Biochemist: The target is a 4'-phosphopantetheinyl transferase domain-containing protein from Enterococcus, possibly just one domain of it: MMDEAIIILKEQVGITTQETDWGFESVTAEREELDPTIIKVTNTDLPKLVLTHLYLYVEQESGKDFVVYFITDTTSSCEYTRGILVEGKLHWYSYGESHD

The starting design is an antibody Fv: VH: EVQLQESGPSLVKPSQTLSLTCSVTGDSNRRFLGSWIRKFPGNKLEYMGYIRITGKAKYHPSLKSRISITRDTSKNQYYLQLNSVTTEDTATYYCARDHMDYWGQGTSVTVSS VL: DIVLTQSPATLSVTPGDSVSLSCRASQSVDDFLHWYQQKSHESPRLLIKYEGTLASGIPSRFSGSGSGTDFTLSINSVETEDFGMYFCQQTLTHSLTFGGGTKLEIK

Predicted starting complex, target first:
Amino acid sequence: MMDEAIIILKEQVGITTQETDWGFESVTAEREELDPTIIKVTNTDLPKLVLTHLYLYVEQESGKDFVVYFITDTTSSCEYTRGILVEGKLHWYSYGESHD
Amino acid sequence: EVQLQESGPSLVKPSQTLSLTCSVTGDSNRRFLGSWIRKFPGNKLEYMGYIRITGKAKYHPSLKSRISITRDTSKNQYYLQLNSVTTEDTATYYCARDHMDYWGQGTSVTVSS
Amino acid sequence: DIVLTQSPATLSVTPGDSVSLSCRASQSVDDFLHWYQQKSHESPRLLIKYEGTLASGIPSRFSGSGSGTDFTLSINSVETEDFGMYFCQQTLTHSLTFGGGTKLEIK
């Protein structure tokens, strides 16, 4: 997922980064706790519990926060959605595919 | 190397607000989740809550009505406020990073008249 | 809330003994179960994450096993530095519950 966050930021925002530039966290969340904007753009019903994977890049010159997120099941085998928050606002998103 | 250190009063009166600071060195608190944990007399641990890298906080349900966790990214600090304390809030308070792989030294707080 | 019950409450052993500490969850926590050690006058130290993964810098005499509701921390050939409190913790739910602890003490 770190490699994917680096690629997504470059493709969707034009910023090149290295793994050492990023912070990372994964925590469980109930689907009702997710940002309504993220829920609205998900193309499948979410299970009661999901994993929220967040990757943070802070641009040195501006101090801007870029968060790449992935929403998966608790095993990280099924991804529901991914996206970019810039300064806390949704900039880009994509649907995950169902995995069997 | 990441280091965390708690600071604040060691004695607080009942009904007052407990305010603690966690100072972080060696990395930015924008890069990891910050946690607060306390240890009661008798060696019982309670996870109090966390604040995510986005600044969004989540609290243990038993504390939700009286706890606040915040941060200052420019000072590289986390803060704990616990309102309306009682003698049952007497504990050692810890801050920790992420999956609690780095813990502060802890600060002992007594709630007494 | 998920209740974690640790047993025994106290375990008295001689250095060189091998021991097992139990943690039982009131409902499944999958593999979201972690183990910590706390010695007198020290902060807790992460030993095992996600049921069986050894944390960085932890000696290989420590191991974790189990799944779902029943988990075990094993110490192969206890050393004098191993005496202290041991806690399990679940992170599946946001309560992030700790067990009541097992005290490992010298016989």

How does it sit?

Structural biologist: All the structures and binding outcomes here come from computation, not measurement. Numbering runs sequentially along each chain. Binder residues carry HC or LC, for heavy or light chain, and the others belong to the target.

The Fv lies along the target strand from G23 to T28. HC R31 pairs backbones with F24, while HC L33, HC R52 and HC I53 gather around E25. HC R30 and HC K58 form salt bridges with D65 and E33. Farther along, LC F32 and LC L92 meet T28 and its neighbours L49, L51 and T74.

Biochemist: The first trial is HC D98I, in CDR-H3, where the aspartate only grazes F24 and E25. What happens?

Structural biologist: It is predicted to bind far worse. Isoleucine brushes E25 and V27, so the contacts explain little. The aspartate may support the loop's shape.

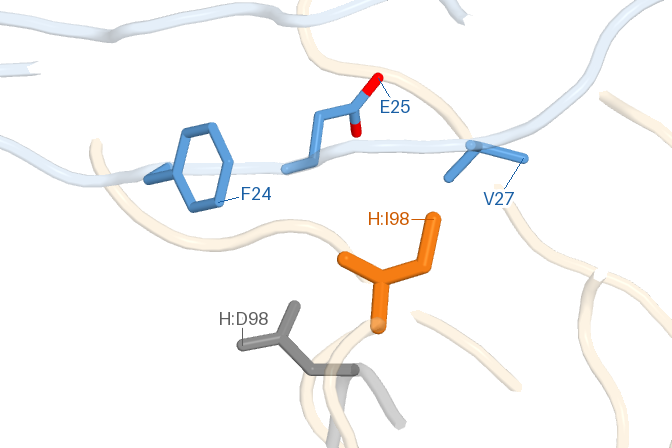
HC D98I with target F24, E25 and V27, showing the old side chain in gray, the new one in orange and the target's residues in blue. Here and below, any dashes link polar atoms that lie close in one sampled model; the text follows the consensus of the predictions, so the two can differ.

Biochemist: LC L92 in CDR-L3 rests against L49 and T74, and its backbone hydrogen-bonds to T28. What about LC L92F?

Structural biologist: The modelled interaction gets much weaker. Phenylalanine keeps those contacts, and new ones appear from HC R31 to W22 and from LC T93 to T28. That doesn't account for the loss, though the ring may fit less well than leucine.

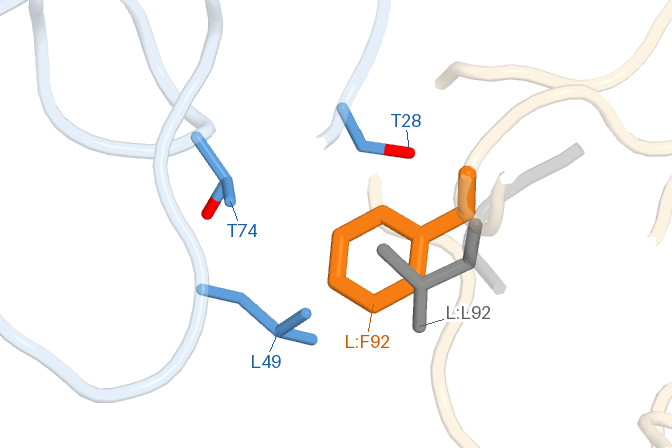
LC L92F beside target T28, L49 and T74.

Biochemist: Besides pairing with F24, HC R31 in CDR-H1 lies against G23 and hydrogen-bonds to the T20 backbone. How does HC R31S fare?

Structural biologist: It is predicted to impair binding. Serine only skims G23, and HC R30 loses V58 and D65. New contacts from HC H99 to S26 and LC T91 to T28 apparently don't compensate. A side chain this small may leave the loop poorly seated on the strand.

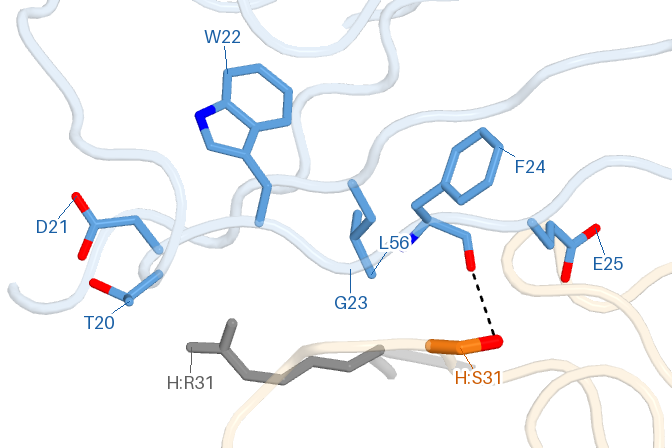
HC R31S with target T20 through E25 and L56.

Biochemist: Next come HC R30E and HC L33F together. The arginine touches V58 and pairs with D65, and the leucine leans on E25.

Structural biologist: The pair is predicted to be very harmful, and no reliable bound arrangement emerges. Glutamate could repel D65, or the ring could crowd E25, but the two effects can't be separated.

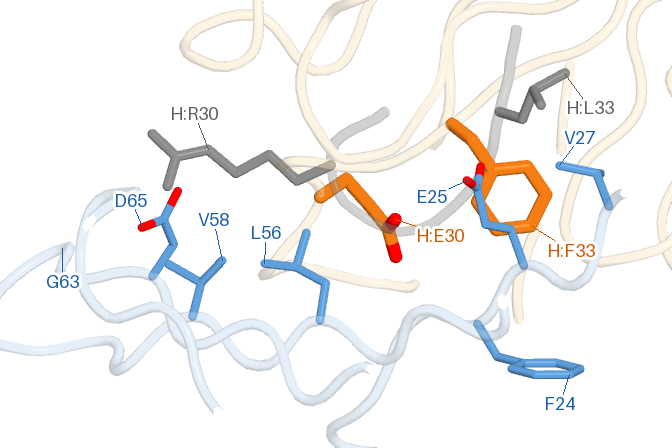
HC R30E and HC L33F with target residues including E25, V58 and D65.

Biochemist: What does LC L92W do at the leucine that meets T28, L49 and T74?

Structural biologist: It is predicted to bind far worse, and the Fv can't be placed with confidence. Taken with phenylalanine, this suggests that aromatic rings suit this spot poorly.

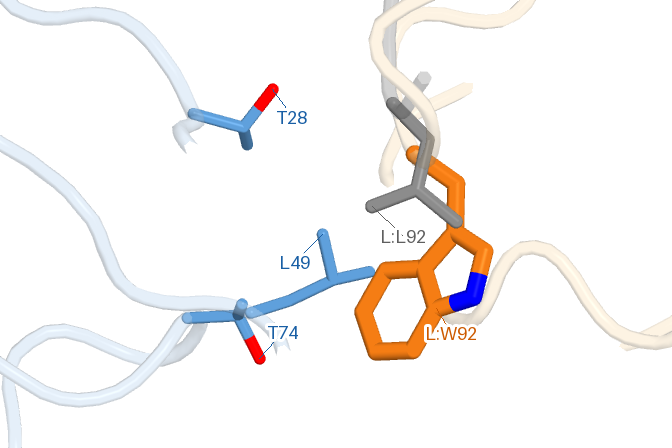
LC L92W near target T28, L49 and T74.

Biochemist: And HC R30F alone, replacing the arginine that reaches V58 and D65?

Structural biologist: That is predicted to be harmless, with no real gain. Phenylalanine makes no lasting contact. HC R31 trades its side-chain contacts at T20 and G23 for L56 and V58, and HC I53 picks up Y55. The D65 salt bridge seems dispensable, perhaps because the neighbours adjust. The starting design remains the best design so far.

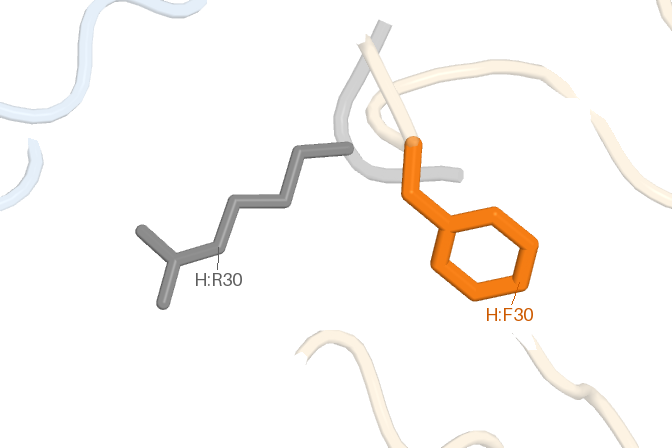
HC R30F, with the old binder laid onto the new pose and no target residue close enough to draw.

Biochemist: LC T93 in CDR-L3 makes only glancing contact with T28. What comes of LC T93S?

Structural biologist: Predicted binding is about the same, and the substitution isn't kept. Serine is just as peripheral, so threonine's methyl group probably contributes little.

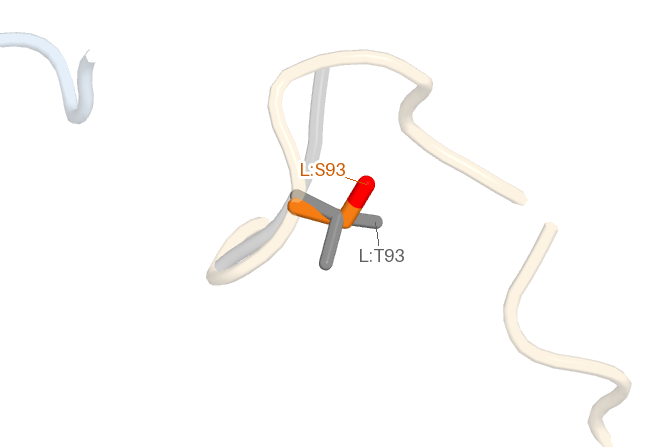
LC T93S, with no target residue near enough to show.

Biochemist: LC T93D puts a charge at that same position on the fringe of T28. Does it matter?

Structural biologist: The modelled interaction is essentially unchanged, so threonine stays. Aspartate also just brushes T28, and its charge may remain comfortably in water.

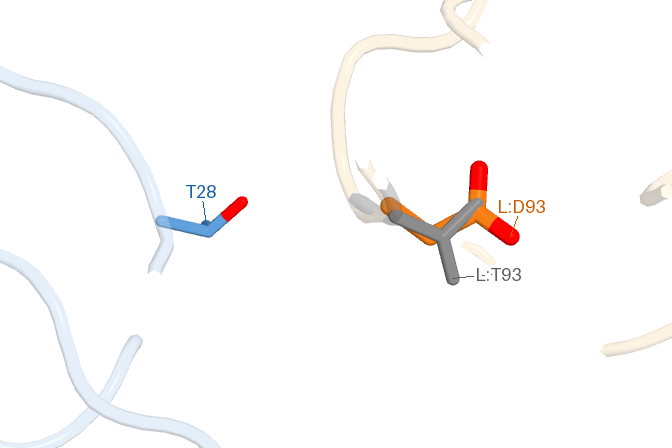
LC T93D next to target T28.

Biochemist: LC T91 also has little contact with T28. How about LC T91V?

Structural biologist: It is predicted to bind worse. Valine touches T28 just as lightly, so the contacts offer no explanation. Since the two side chains have similar shapes, the hydroxyl may matter, perhaps within the antibody itself.

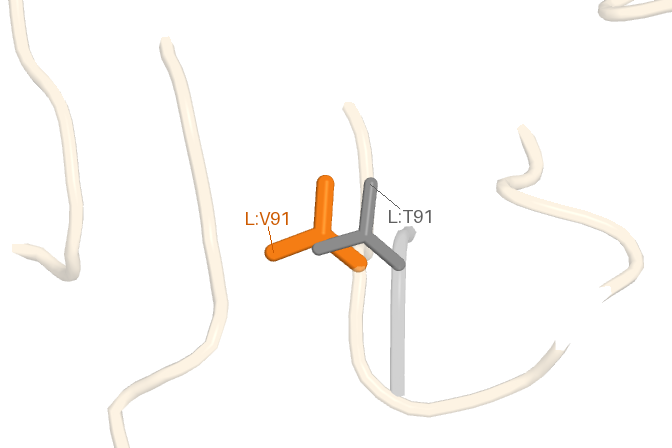
LC T91V, with no target residue within drawing range.

Biochemist: In CDR-L1, LC D30 only just reaches T74, in a target loop. What does LC D30E do?

Structural biologist: It is predicted to improve binding, and this becomes the best design so far. Glutamate hydrogen-bonds to T74. The charge is the same, so the extra methylene probably supplies the reach needed for that bond.

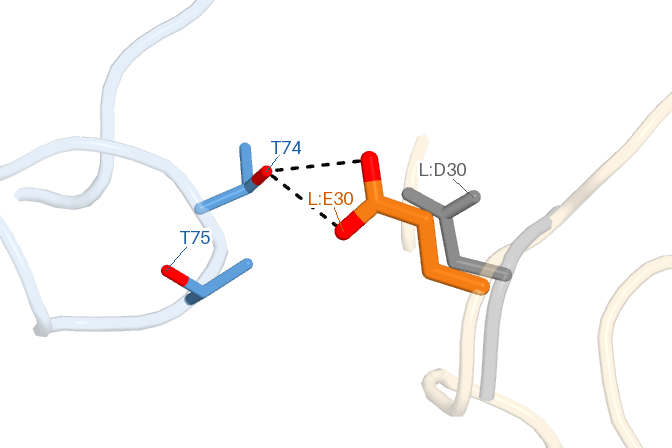
LC D30E with target T74 and T75.

Biochemist: On that background, HC R31 hydrogen-bonds to the backbones of T20 and W22, lies on G23 and pairs with F24. What about HC R31H?

Structural biologist: The substitution is predicted to be neutral and isn't carried forward. Histidine gives up the bonds to T20 and W22 but rests against W22 and G23 and keeps the F24 pairing, while HC I53 gains Y55. Compared with serine, it suggests that enough bulk to lie along the strand matters more than arginine's charge.

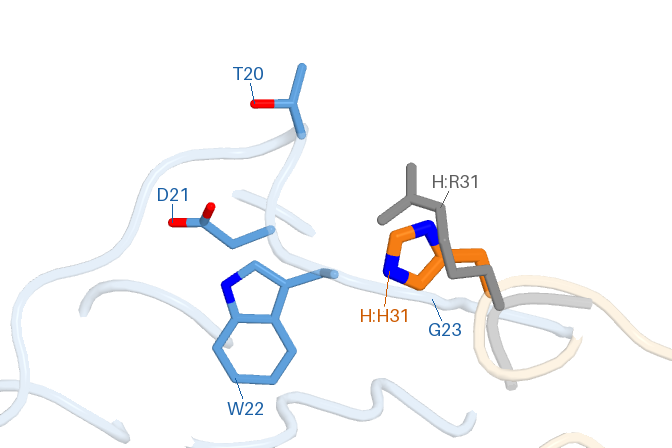
HC R31H alongside target T20, D21, W22 and G23.

Biochemist: LC L92 now sits against L49, with its backbone still bonded to T28. What follows from LC L92D?

Structural biologist: The modelled interaction gets far weaker, with no dependable pose. Setting a carboxylate against the hydrophobic L49 probably costs it water without providing a partner.

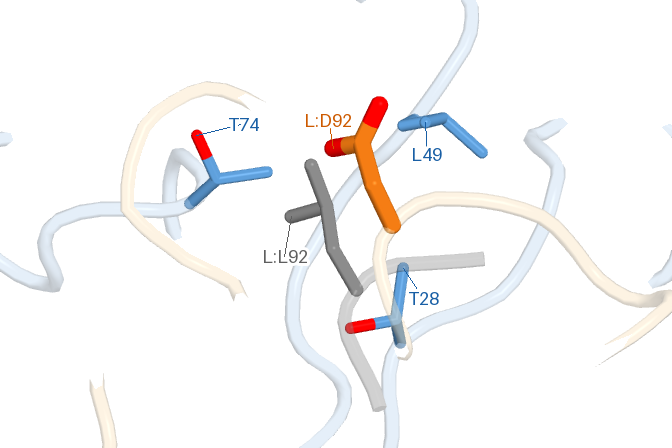
LC L92D with target T28, L49 and T74.

Biochemist: HC R52 in CDR-H2 contacts E25, V27 and L54, forms a salt bridge with E25, and hydrogen-bonds to both the side chain and backbone of target T52. How does HC R52Y do?

Structural biologist: It is predicted to impair binding severely, and the complex has no well-defined arrangement. A rigid ring may not fit where the flexible arginine threads past E25 and V27.

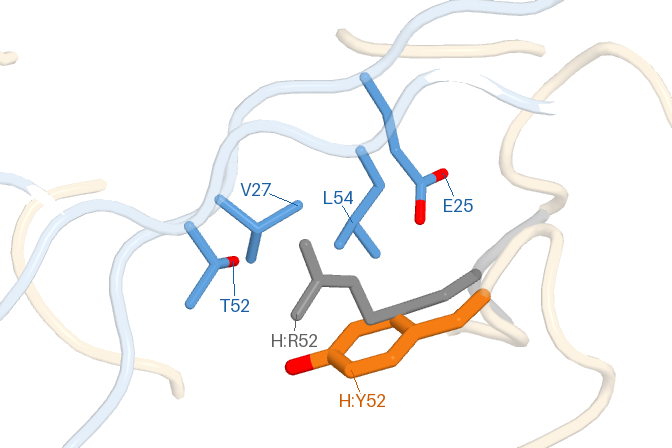
HC R52Y among target E25, V27, T52 and L54.

Biochemist: The next trial combines that HC R52Y, at the arginine by E25, with LC F32L, whose phenylalanine lies against T28, L51 and T74.

Structural biologist: This too is predicted to bind far worse, again without a trustworthy pose. Tyrosine does comparable damage alone, so all we learn about LC F32L is that it offers no rescue.

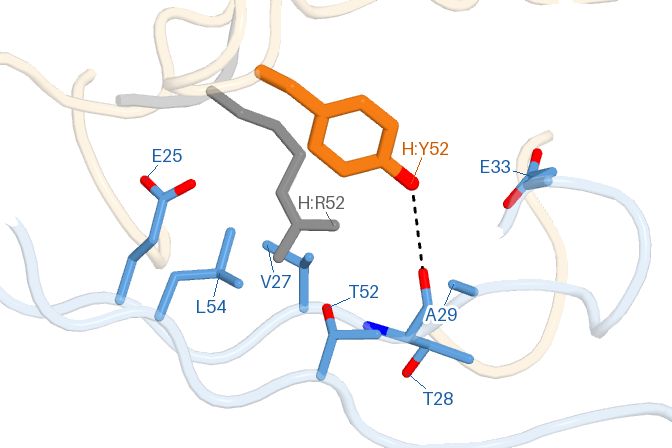
HC R52Y with surrounding target residues, including E25, V27, T52 and L54.

Biochemist: What about HC L33Y with LC L92M? The first leucine touches E25, and the second meets L49 and T28.

Structural biologist: Together they are predicted to be very harmful, and where the Fv sits is left uncertain. Tyrosine may crowd E25, or methionine may fit L49 less well. Neither is tested alone, so the cause stays open.

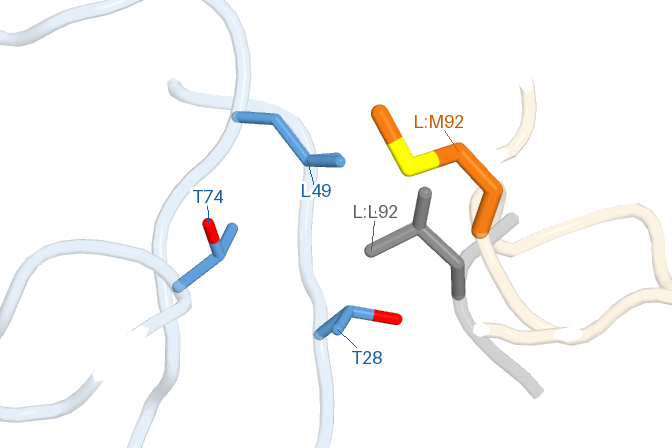
LC L92M near target T28, L49 and T74.

Biochemist: LC L96 in CDR-L3 has no consistent contact with the target. What happens with LC L96Y?

Structural biologist: The modelled interaction gets stronger, so it joins LC D30E in the best design so far. Tyrosine just reaches V27. So light a touch hardly explains the gain, but the ring may fill space or steady the nearby loops.

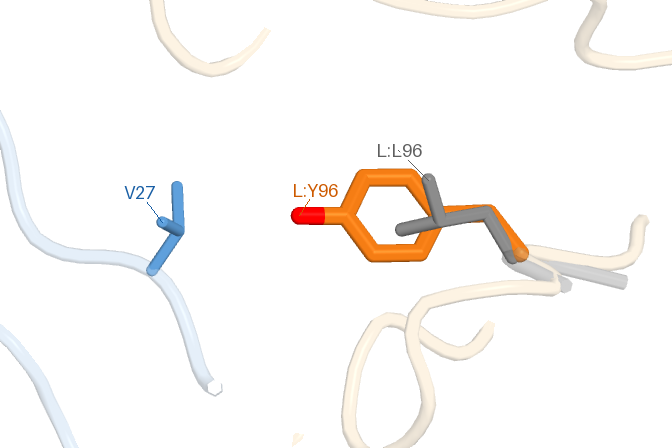
LC L96Y beside target V27.

Biochemist: Now take HC F32A with HC R52S. The phenylalanine makes no stable target contact, while the arginine still engages E25, V27, T52 and L54.

Structural biologist: The pair is predicted to bind better, and both enter the best design so far. Serine hydrogen-bonds to E25, alanine grazes F24, and HC Y50 now rests on V27. The arginine's salt bridge is therefore not required in this setting. A small polar residue may satisfy E25 while letting HC Y50 approach, though neither substitution can take the credit alone.

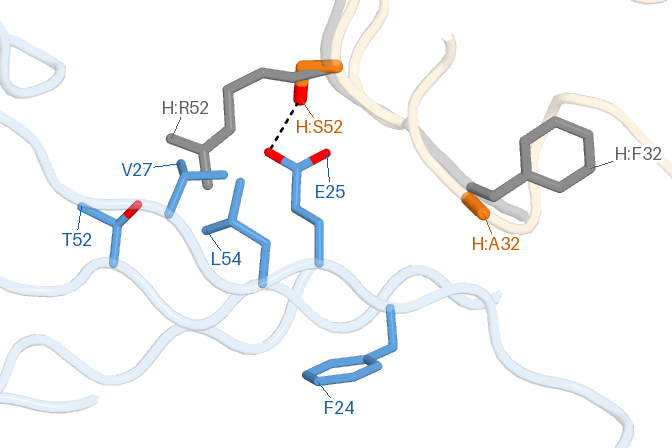
HC R52S and HC F32A with target F24, E25, V27, T52 and L54.

Biochemist: And HC S52L with LC Y96G, replacing the serine bonded to E25 and the tyrosine that brushes V27?

Structural biologist: They are predicted to impair binding greatly, so neither is kept. Leucine lies against E25 and V27 but can't make the hydrogen bond, glycine has no lasting contact, and HC Y50 loses V27. The missing polar partner, the missing ring or both could be responsible.

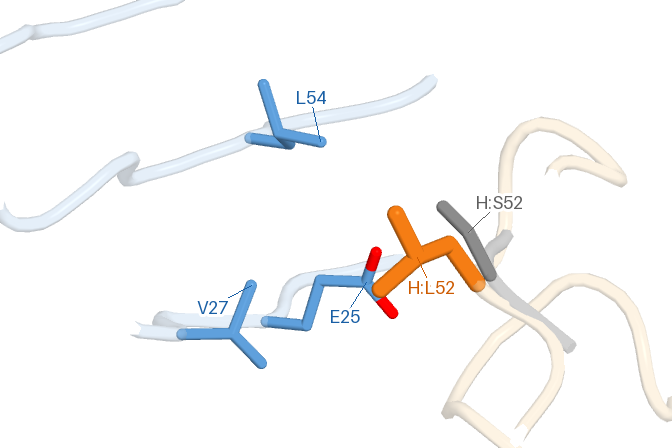
HC S52L against target E25, V27 and L54.

Biochemist: Which design comes out best overall?

Structural biologist: The one carrying HC F32A, HC R52S, LC D30E and LC L96Y: VH: EVQLQESGPSLVKPSQTLSLTCSVTGDSNRRALGSWIRKFPGNKLEYMGYISITGKAKYHPSLKSRISITRDTSKNQYYLQLNSVTTEDTATYYCARDHMDYWGQGTSVTVSS VL: DIVLTQSPATLSVTPGDSVSLSCRASQSVEDFLHWYQQKSHESPRLLIKYEGTLASGIPSRFSGSGSGTDFTLSINSVETEDFGMYFCQQTLTHSYTFGGGTKLEIK

It is predicted to bind far better than the starting design, and its interface is modelled with confidence.

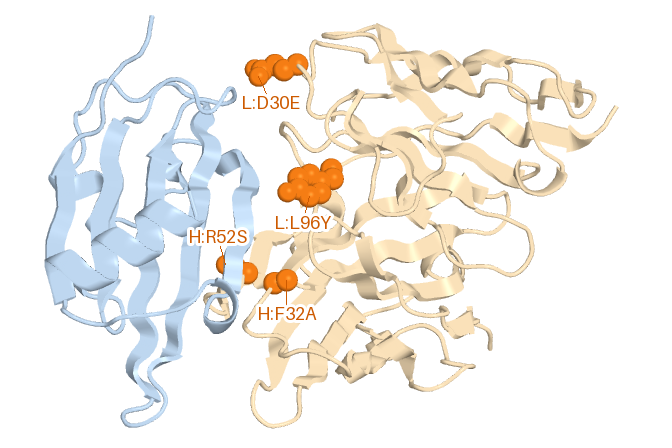
The whole final complex, with the target in pale blue, the binder in pale orange and the side chains that differ from the start as orange spheres.

Biochemist: So what does this target want from a binder?

Structural biologist: The predictions favor a close fit along the G23 to T28 strand, held by backbone hydrogen bonds from HC R31 to F24, HC I53 to E25, and LC T91 and LC L92 to T28. HC position 31 wants a sizeable side chain, such as arginine or histidine. At HC position 52 they favor a polar partner for E25, with serine doing best in the company of HC A32.

Hydrophobic packing surrounds those bonds: HC L33 on E25, HC I53 on F24, L54 and L56, HC Y50 on V27, LC F32 on L51 and LC L92 on L49. Glutamate at LC position 30 reaches T74, and tyrosine is favored at LC position 96. HC K56 and HC K58 pair with D35 and E33, although no trial tests them. HC position 30 tolerates phenylalanine, and LC position 93 accepts serine or aspartate.

The predictions argue against aromatic or acidic residues at LC position 92, tyrosine at HC position 52 and serine at HC position 31. Rings at HC position 33 are suspect, but appear only alongside other substitutions. They also favor keeping the polar HC D98 and LC T91, whose hydrophobic replacements weaken modelled binding even though they hardly touch the target.